# Fitting a nanobody to an RWD domain-containing protein from Treponema parvum

The surface this nanobody covers on its target, an RWD domain-containing protein from Treponema parvum, runs from a patch of strands across a loop to a helix. It offers exposed backbone, several leucines and a scattering of positive charges.

Target sequence: MEILELRQIKRTQEELYYRRKFSAEAAVSVPNSTLELPILFTIETGPLGNKEVEITFLKAPDYPLIPIKNALSQMILTMDSEGKLP

Starting nanobody: QVQLVESGGGLVQAGGSLRLSCAASGFTNPINFARWYRQAPGKEREWVAAIEISDGITYYADSVKGRFTISRDNAKNTVYLQMNSLKPEDTAVYYCNVESSENWFTDNLYWGQGTQVTVSA

Co-folded model of the target and the binder:
Amino acid sequence: MEILELRQIKRTQEELYYRRKFSAEAAVSVPNSTLELPILFTIETGPLGNKEVEITFLKAPDYPLIPIKNALSQMILTMDSEGKLP
Amino acid sequence: QVQLVESGGGLVQAGGSLRLSCAASGFTNPINFARWYRQAPGKEREWVAAIEISDGITYYADSVKGRFTISRDNAKNTVYLQMNSLKPEDTAVYYCNVESSENWFTDNLYWGQGTQVTVSA
């Protein structure tokens, strides 16, 4: 399983500056197919500047959630540190 | 002790309406996301609708847009699916699926037992 890409990343209209909410479409390579997963994700910044990512799938994927969520979280945090999120 | 109980299924004529309920009990943390699925005999389970519990934002499959409405009542810990303008192709067992906010990032997807909806021509 590999996260190929996050596409169509958009900021939702939330006013809390500690909590940024986004919609996106994740392309995920799994054995014998590629999943196209519409996701919602939230980046919450703690008081020490630590960031946590919460991921929700509109449709439950036909693959274990924990590995996908962990891989997506790593990609999202990397993109955020590189300034690539809107 | 986590329980999801779907109800409200039944037999209805085409063009009719039904309201499904999914009552959640025994959860230690709040439900944060809910979904409806359906499965006709011999077919794959199909996603129908979803709702974000906290803000009420809703999402629909193209096959049901404009006919079905997902909603929730947070005081009753219950999710609803209002189904209008029913067609024979809507005949299926309808399943409630919920996600709760657990502190583990574990697979926290819970499924109900299903309720049968039959739409006669």

Both chains are numbered sequentially, without an antibody numbering scheme. Every structure and binding effect described here is a computational prediction, not a measurement.

At the start, the binder's R35 (CDR1) and framework residues Y37 and W47 hydrogen-bond to the target backbone at F57, L58 and A60. Binder F33 and Y59 rest against target L58, while D107 and L109 meet target L65. Two salt bridges link binder E52 to target K21 and binder E99 to target K69. Each candidate is built on the best design so far and compared with it.

## F33→Y + E99→D

With F33→Y + E99→D, the binder's predicted affinity falls. The model cannot place it confidently, so there are no new contacts to read. A hydroxyl in CDR1 may be awkward against target T56 and L58, or the shorter acid in CDR3 may fall short of target K69. Neither mutation is kept.

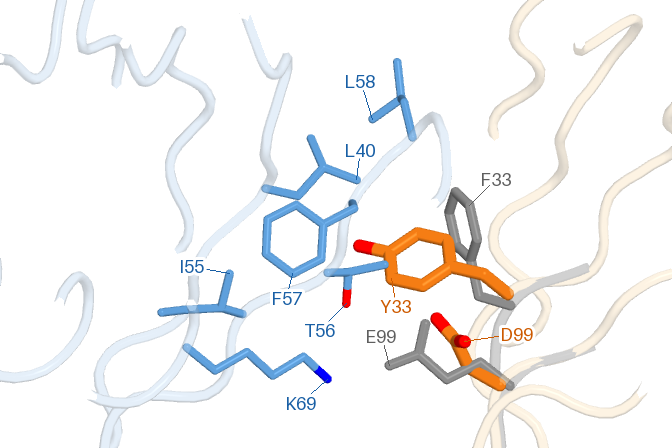
F33→Y + E99→D, laid onto the earlier pose near target T56, L58 and K69, with old side chains gray, new ones orange and target residues blue. Only one of the repeated predictions is pictured each time, with dashes for its possible hydrogen bonds; the text follows the consensus of the predictions, so the two can differ.

## Y59→F

The sequence containing Y59→F is predicted to bind about as tightly as before. This CDR2 ring lies against target L40 and L58 with or without its hydroxyl, suggesting that the ring does the work. The starting design stays.

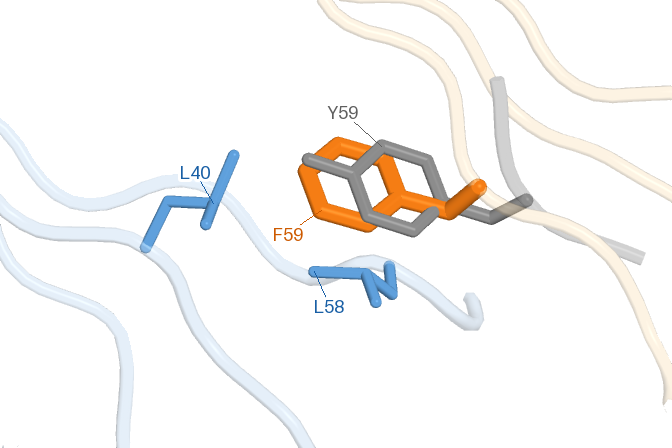
Y59→F beside target L40 and L58.

## R35→K + Y59→D

The predicted outcome of R35→K + Y59→D is a loss of binding, with no reliable pose. Lysine keeps the charge of binder R35 but lacks the forked guanidinium suited to bonding the backbone of target F57 and L58. Aspartate, meanwhile, puts a charge where a ring met two leucines. Either could be responsible, and both are dropped.

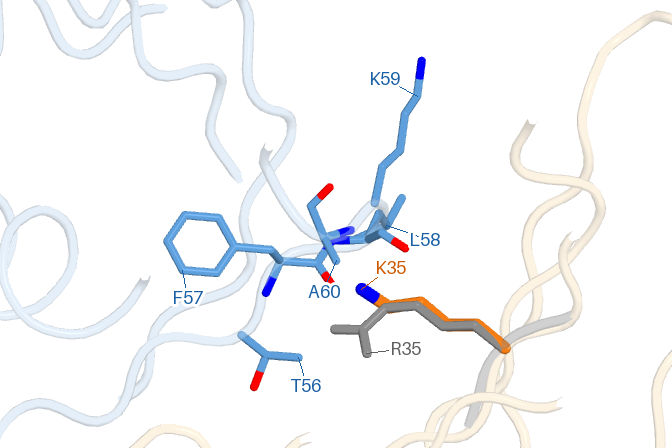
R35→K, laid onto the earlier pose near target F57, L58, K59 and A60.

## E52→D + E99→M

Given E52→D + E99→M, computed binding drops, and the binder's placement becomes uncertain. Both original salt bridges are at risk: the CDR2 acid facing target K21 is shortened, and the one facing target K69 is replaced by a neutral chain. The pair is discarded.

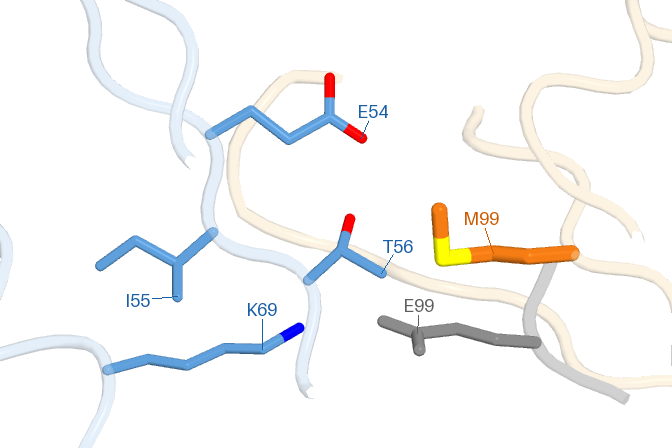
E99→M near target T56 and K69.

## T106→D

T106→D raises the binder's predicted affinity. Threonine and aspartate alike only graze target I66 from CDR3, although binder F33 gains a contact with target L40 elsewhere. The local contacts do not explain the improvement; extra negative charge may suit this rather basic surface. This becomes the best design so far.

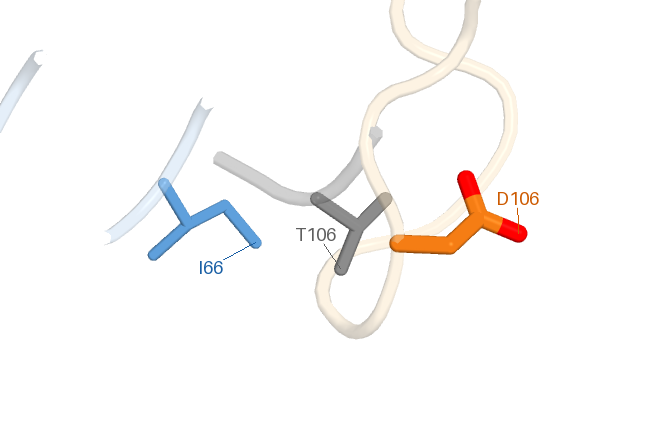
T106→D near target I66, with the old binder laid onto the new pose.

## E99→K + L109→W

The sequence containing E99→K + L109→W is predicted to bind far more loosely, and no convincing pose emerges. Lysine turns an attraction to target K69 into a likely repulsion, while tryptophan may be too bulky for the place where binder L109 meets target L65. Both are rejected.

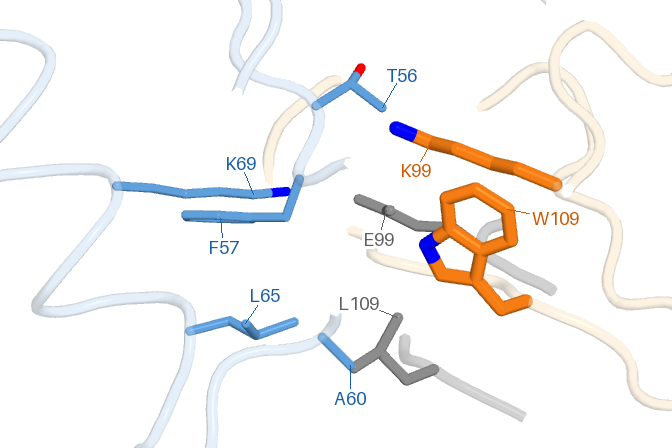
E99→K + L109→W near target A60, L65 and K69.

## Y59→F, with D106 present

The outcome of Y59→F in this background is no real change in predicted binding. The ring still covers target L40 and L58, though binder E52 loses a contact with L40. The hydroxyl again looks dispensable, and the best design so far is unchanged.

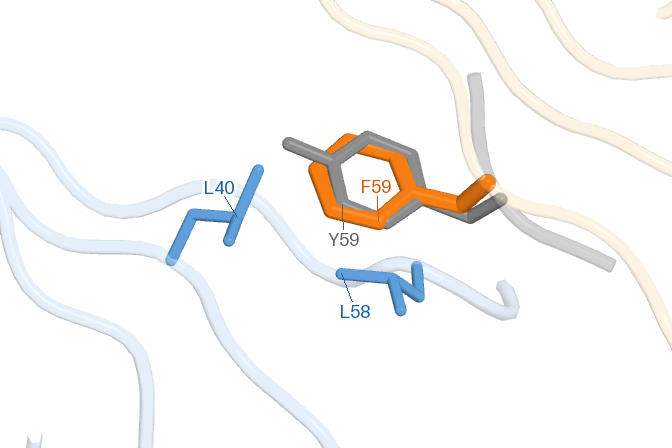
Y59→F against target L40 and L58.

## F33→I + Y59→F

Given F33→I + Y59→F, predicted binding rises. Binder I33 keeps target T56 and L58 but gives up L40, while F59 packs as the tyrosine did. Binder R35 now also lies against target K59 and A60, and L109 reaches A60, although W47 loses its packing on target L58.

Since Y59→F alone is neutral on this same design, isoleucine is the likely source of the gain, perhaps because a smaller side chain lets its neighbours settle closer. Both mutations are carried forward.

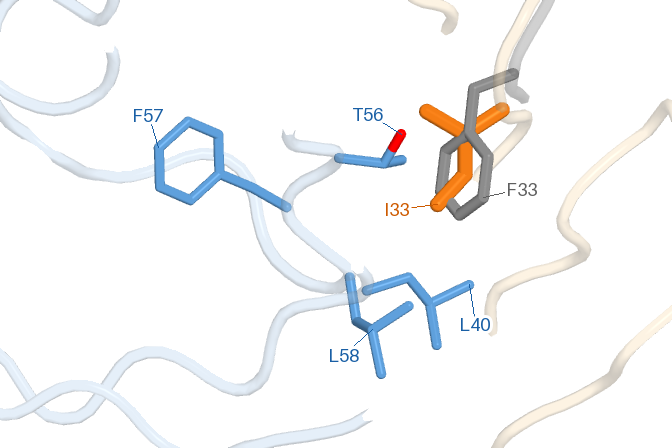
F33→I beside target L40, T56, F57 and L58.

## I57→G + W104→Q

Through I57→G + W104→Q, the binder's modelled affinity rises. Position 57 in CDR2 has no lasting target contact either way, and position 104 in CDR3 only brushes target I66, so the contacts offer no explanation. Shedding largely unused hydrophobic side chains may help the loops, but neither mutation can be credited separately. Both are kept.

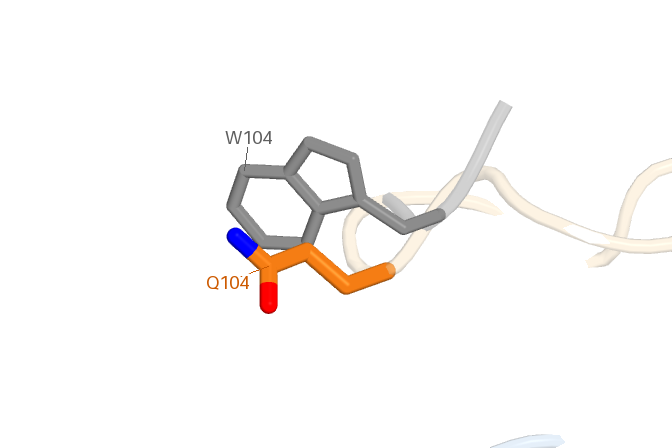
W104→Q, with no target residue close enough to be drawn.

## E99→F

The sequence containing E99→F is expected to bind more loosely. The ring packs against target L65, but the salt bridge to target K69 is gone. Binder W47 and A50 gain packing, while binder D55 loses a bridge to target R19, and D107 loses its hold on target P64 and the L65 backbone. As a lone mutation, this suggests that added hydrophobic contact does not replace the charge pair. Glutamate stays.

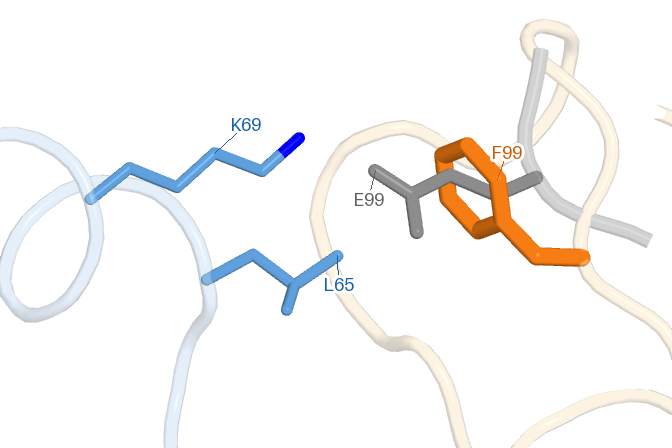
E99→F beside target L65 and K69.

## F105→L + D106→Q

The predicted outcome of F105→L + D106→Q is no real change in binding. Both CDR3 positions merely skim target I66 before and after, and binder E99 picks up target L65. Losing the acid at 106 without evident cost weakens a simple charge explanation for T106→D. Neither mutation is adopted.

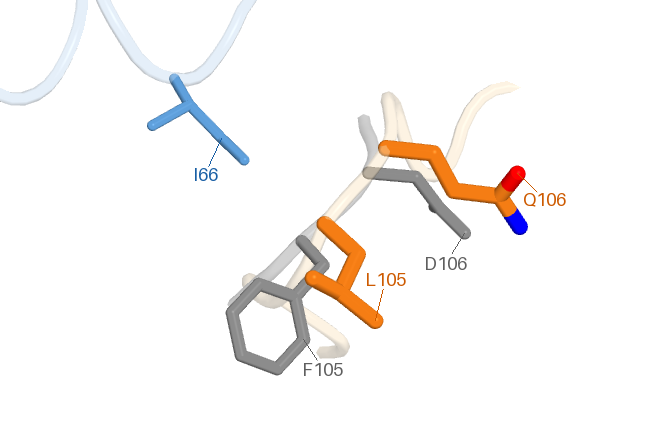
F105→L + D106→Q near target I66.

## E52→Q + D107→Y

Given E52→Q + D107→Y, computed binding drops sharply. Binder Q52 forms no salt bridge with target K21 and only grazes L40 and T56, and binder D55 loses its bridge to target R19. Y107 still meets target L65 but lacks the aspartate's packing on P64 and hydrogen bonds to the L65 and I66 backbone. Binder E99 gains contact with L65, but with polar links lost at both ends of the site, the pair is rejected.

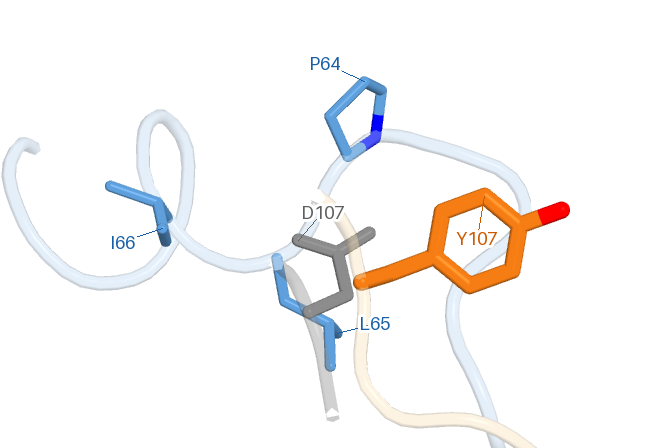
D107→Y beside target P64, L65 and I66.

## D55→A + Q104→V

With D55→A + Q104→V, predicted affinity holds steady. Alanine in CDR2 gives up salt bridges to target R19 and K21, keeping only a glancing contact with K21. Valine stays marginal to target I66, and binder E99 gains target L65. The bridges may be worth little, perhaps because they are solvent-exposed, or the valine may compensate. Neither mutation is kept.

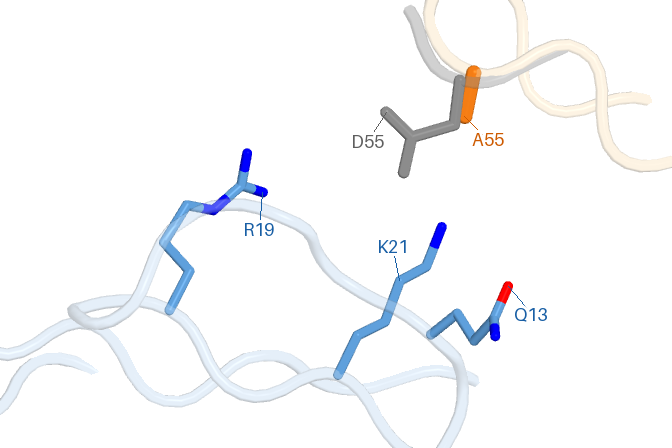
D55→A near target Q13, R19 and K21.

## I33→L + D55→Y

The sequence containing I33→L + D55→Y is predicted to bind much more loosely and has no dependable pose. Leucine branches differently from isoleucine and may fit target T56 and L58 poorly. Tyrosine removes the acid facing target R19 and K21, but so did alanine, which makes its bulk a more plausible problem than the missing charge. Both are discarded.

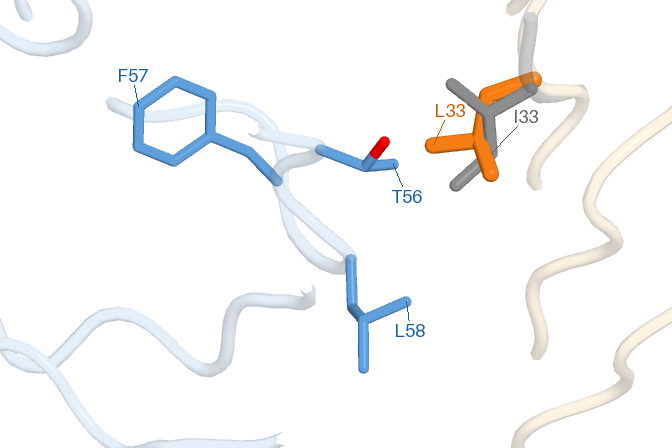
I33→L beside target T56, F57 and L58.

## S54→G + D107→S

The predicted outcome of S54→G + D107→S is a gain in binding. Position 54 in CDR2 makes no steady contact in either form. Binder S107 retains target L65 while giving up P64 and the backbone hydrogen bonds, and binder E99 now also packs against L65.

The contacts do not readily explain the gain. Glycine may ease the CDR2 turn, or serine may sit more comfortably by the target helix. Both mutations enter the best design so far.

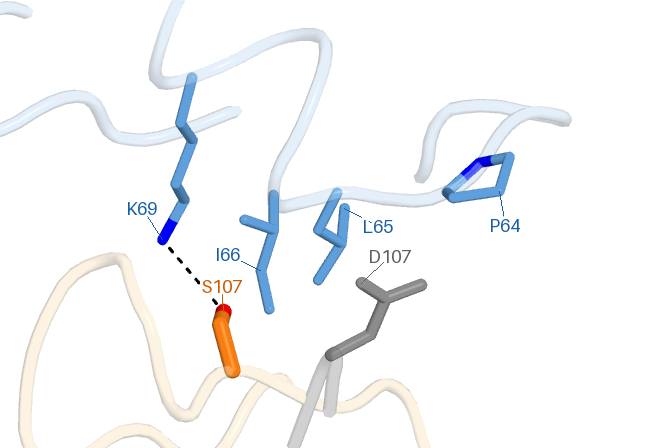
D107→S near target P64, L65, I66 and K69.

## N103→S

Given N103→S, modelled binding stays level. Neither side chain keeps a regular contact with the target, so a swap between small polar residues at this CDR3 position probably has little to act on. Asparagine stays.

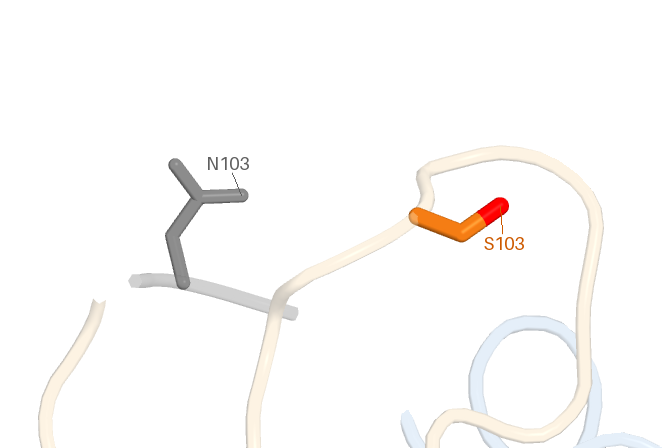
N103→S, with the old binder laid onto the new pose and no target residue close enough to be drawn.

## R35→D + L109→I

With R35→D + L109→I, predicted affinity falls steeply, and the model finds no trustworthy placement. Binder R35 had bonded the backbone of target F57 and L58 and lain along K59 and A60; a short acid is ill-suited to either job. Isoleucine may also disturb the packing of binder position 109 on target A60 and L65. Neither is retained.

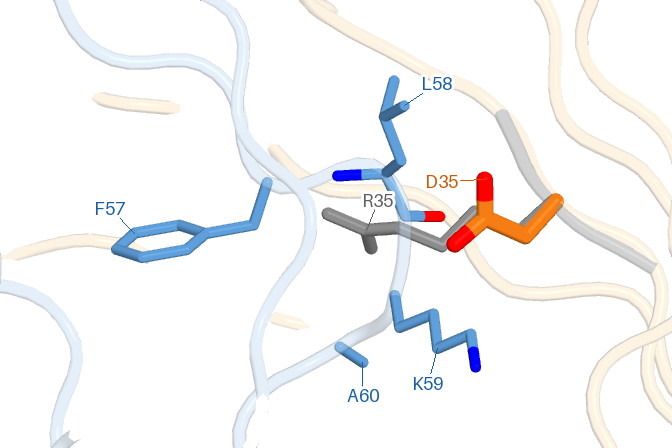
R35→D, laid onto the earlier pose near target F57, L58, K59 and A60.

## D55→A + S107→N

The sequence containing D55→A + S107→N is predicted to bind more loosely. Binder A55 again forfeits the bridges to target R19 and K21. N107 trades packing on target L65 for contact with P64 and a hydrogen bond to the L65 backbone, resembling the earlier aspartate. Because D55→A was tolerated in another pairing, suspicion leans toward asparagine, though the background has changed. Both are dropped.

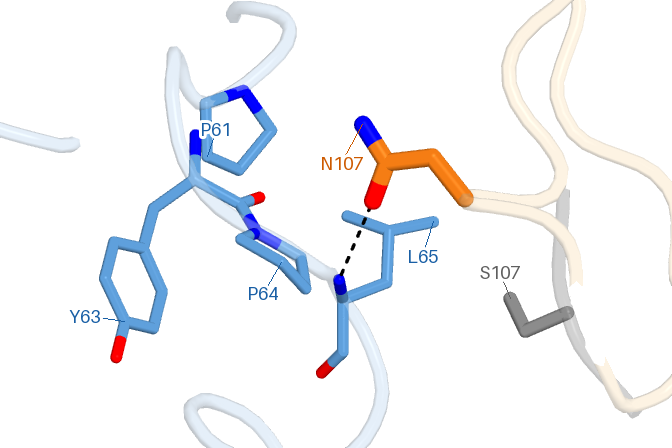
S107→N near target P61, Y63, P64 and L65, with the old binder laid onto the new pose.

## F59→Y + F105→P

The computed outcome of F59→Y + F105→P is a loss of binding. The binder's ring still covers target L40 and L58, and position 105 still just brushes target I66, so the contacts reveal no cause. Tyrosine and phenylalanine were interchangeable earlier, which points tentatively to proline constraining the CDR3 backbone. The pair is not kept.

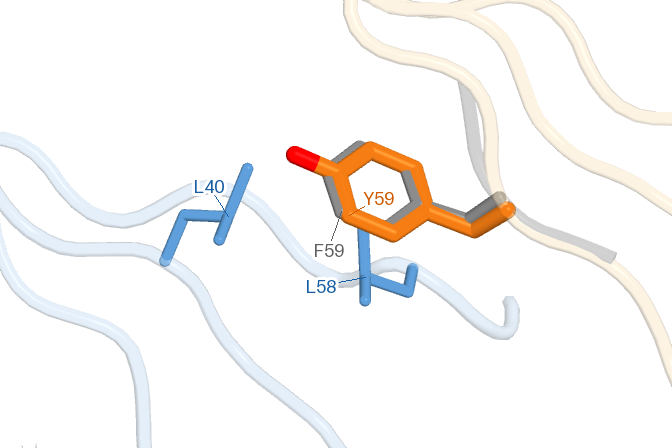
F59→Y against target L40 and L58.

## The resulting design

The best design overall carries F33→I + S54→G + I57→G + Y59→F + W104→Q + T106→D + D107→S. It is predicted to bind far better than the starting nanobody, with a confidently modelled interface.

Final nanobody: QVQLVESGGGLVQAGGSLRLSCAASGFTNPINIARWYRQAPGKEREWVAAIEIGDGGTFYADSVKGRFTISRDNAKNTVYLQMNSLKPEDTAVYYCNVESSENQFDSNLYWGQGTQVTVSA

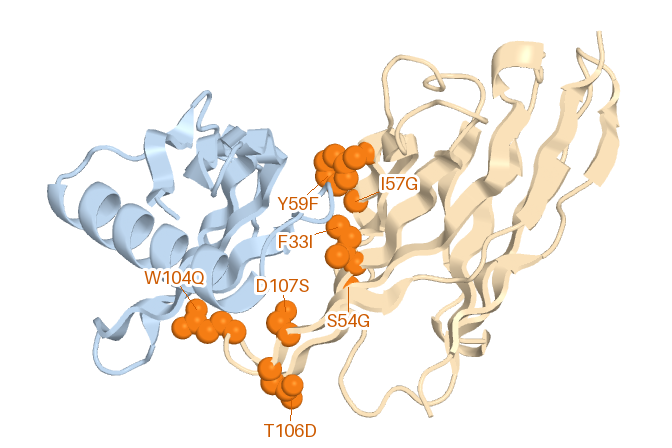
The whole final complex, with the target pale blue, the binder pale orange and side chains that differ from the start as orange spheres.

## What this target wants from a binder

The predictions favor keeping binder R35, Y37 and W47 to hydrogen-bond the target backbone from F57 to A60, although Y37 and W47 are never varied and R35 only in pairs. Around target L58 they favor hydrophobic packing: isoleucine at binder position 33, alanine at 50 and an aromatic ring at 59. Target L65 is served by binder L109 and a small S107.

They also favor glutamates at binder positions 52 and 99, facing target K21 and K69, with the most direct evidence at 99. Binder D55, opposite target R19 and K21, looks more negotiable. Glycines at binder positions 54 and 57, along with Q104 and D106, accompany predicted gains despite making little or no contact.

The changes to avoid are shortening, neutralizing or reversing the two glutamates and replacing R35. More tentatively, since these come only in pairs, the predictions disfavor large aromatics at binder positions 55, 107 and 109, and proline at 105.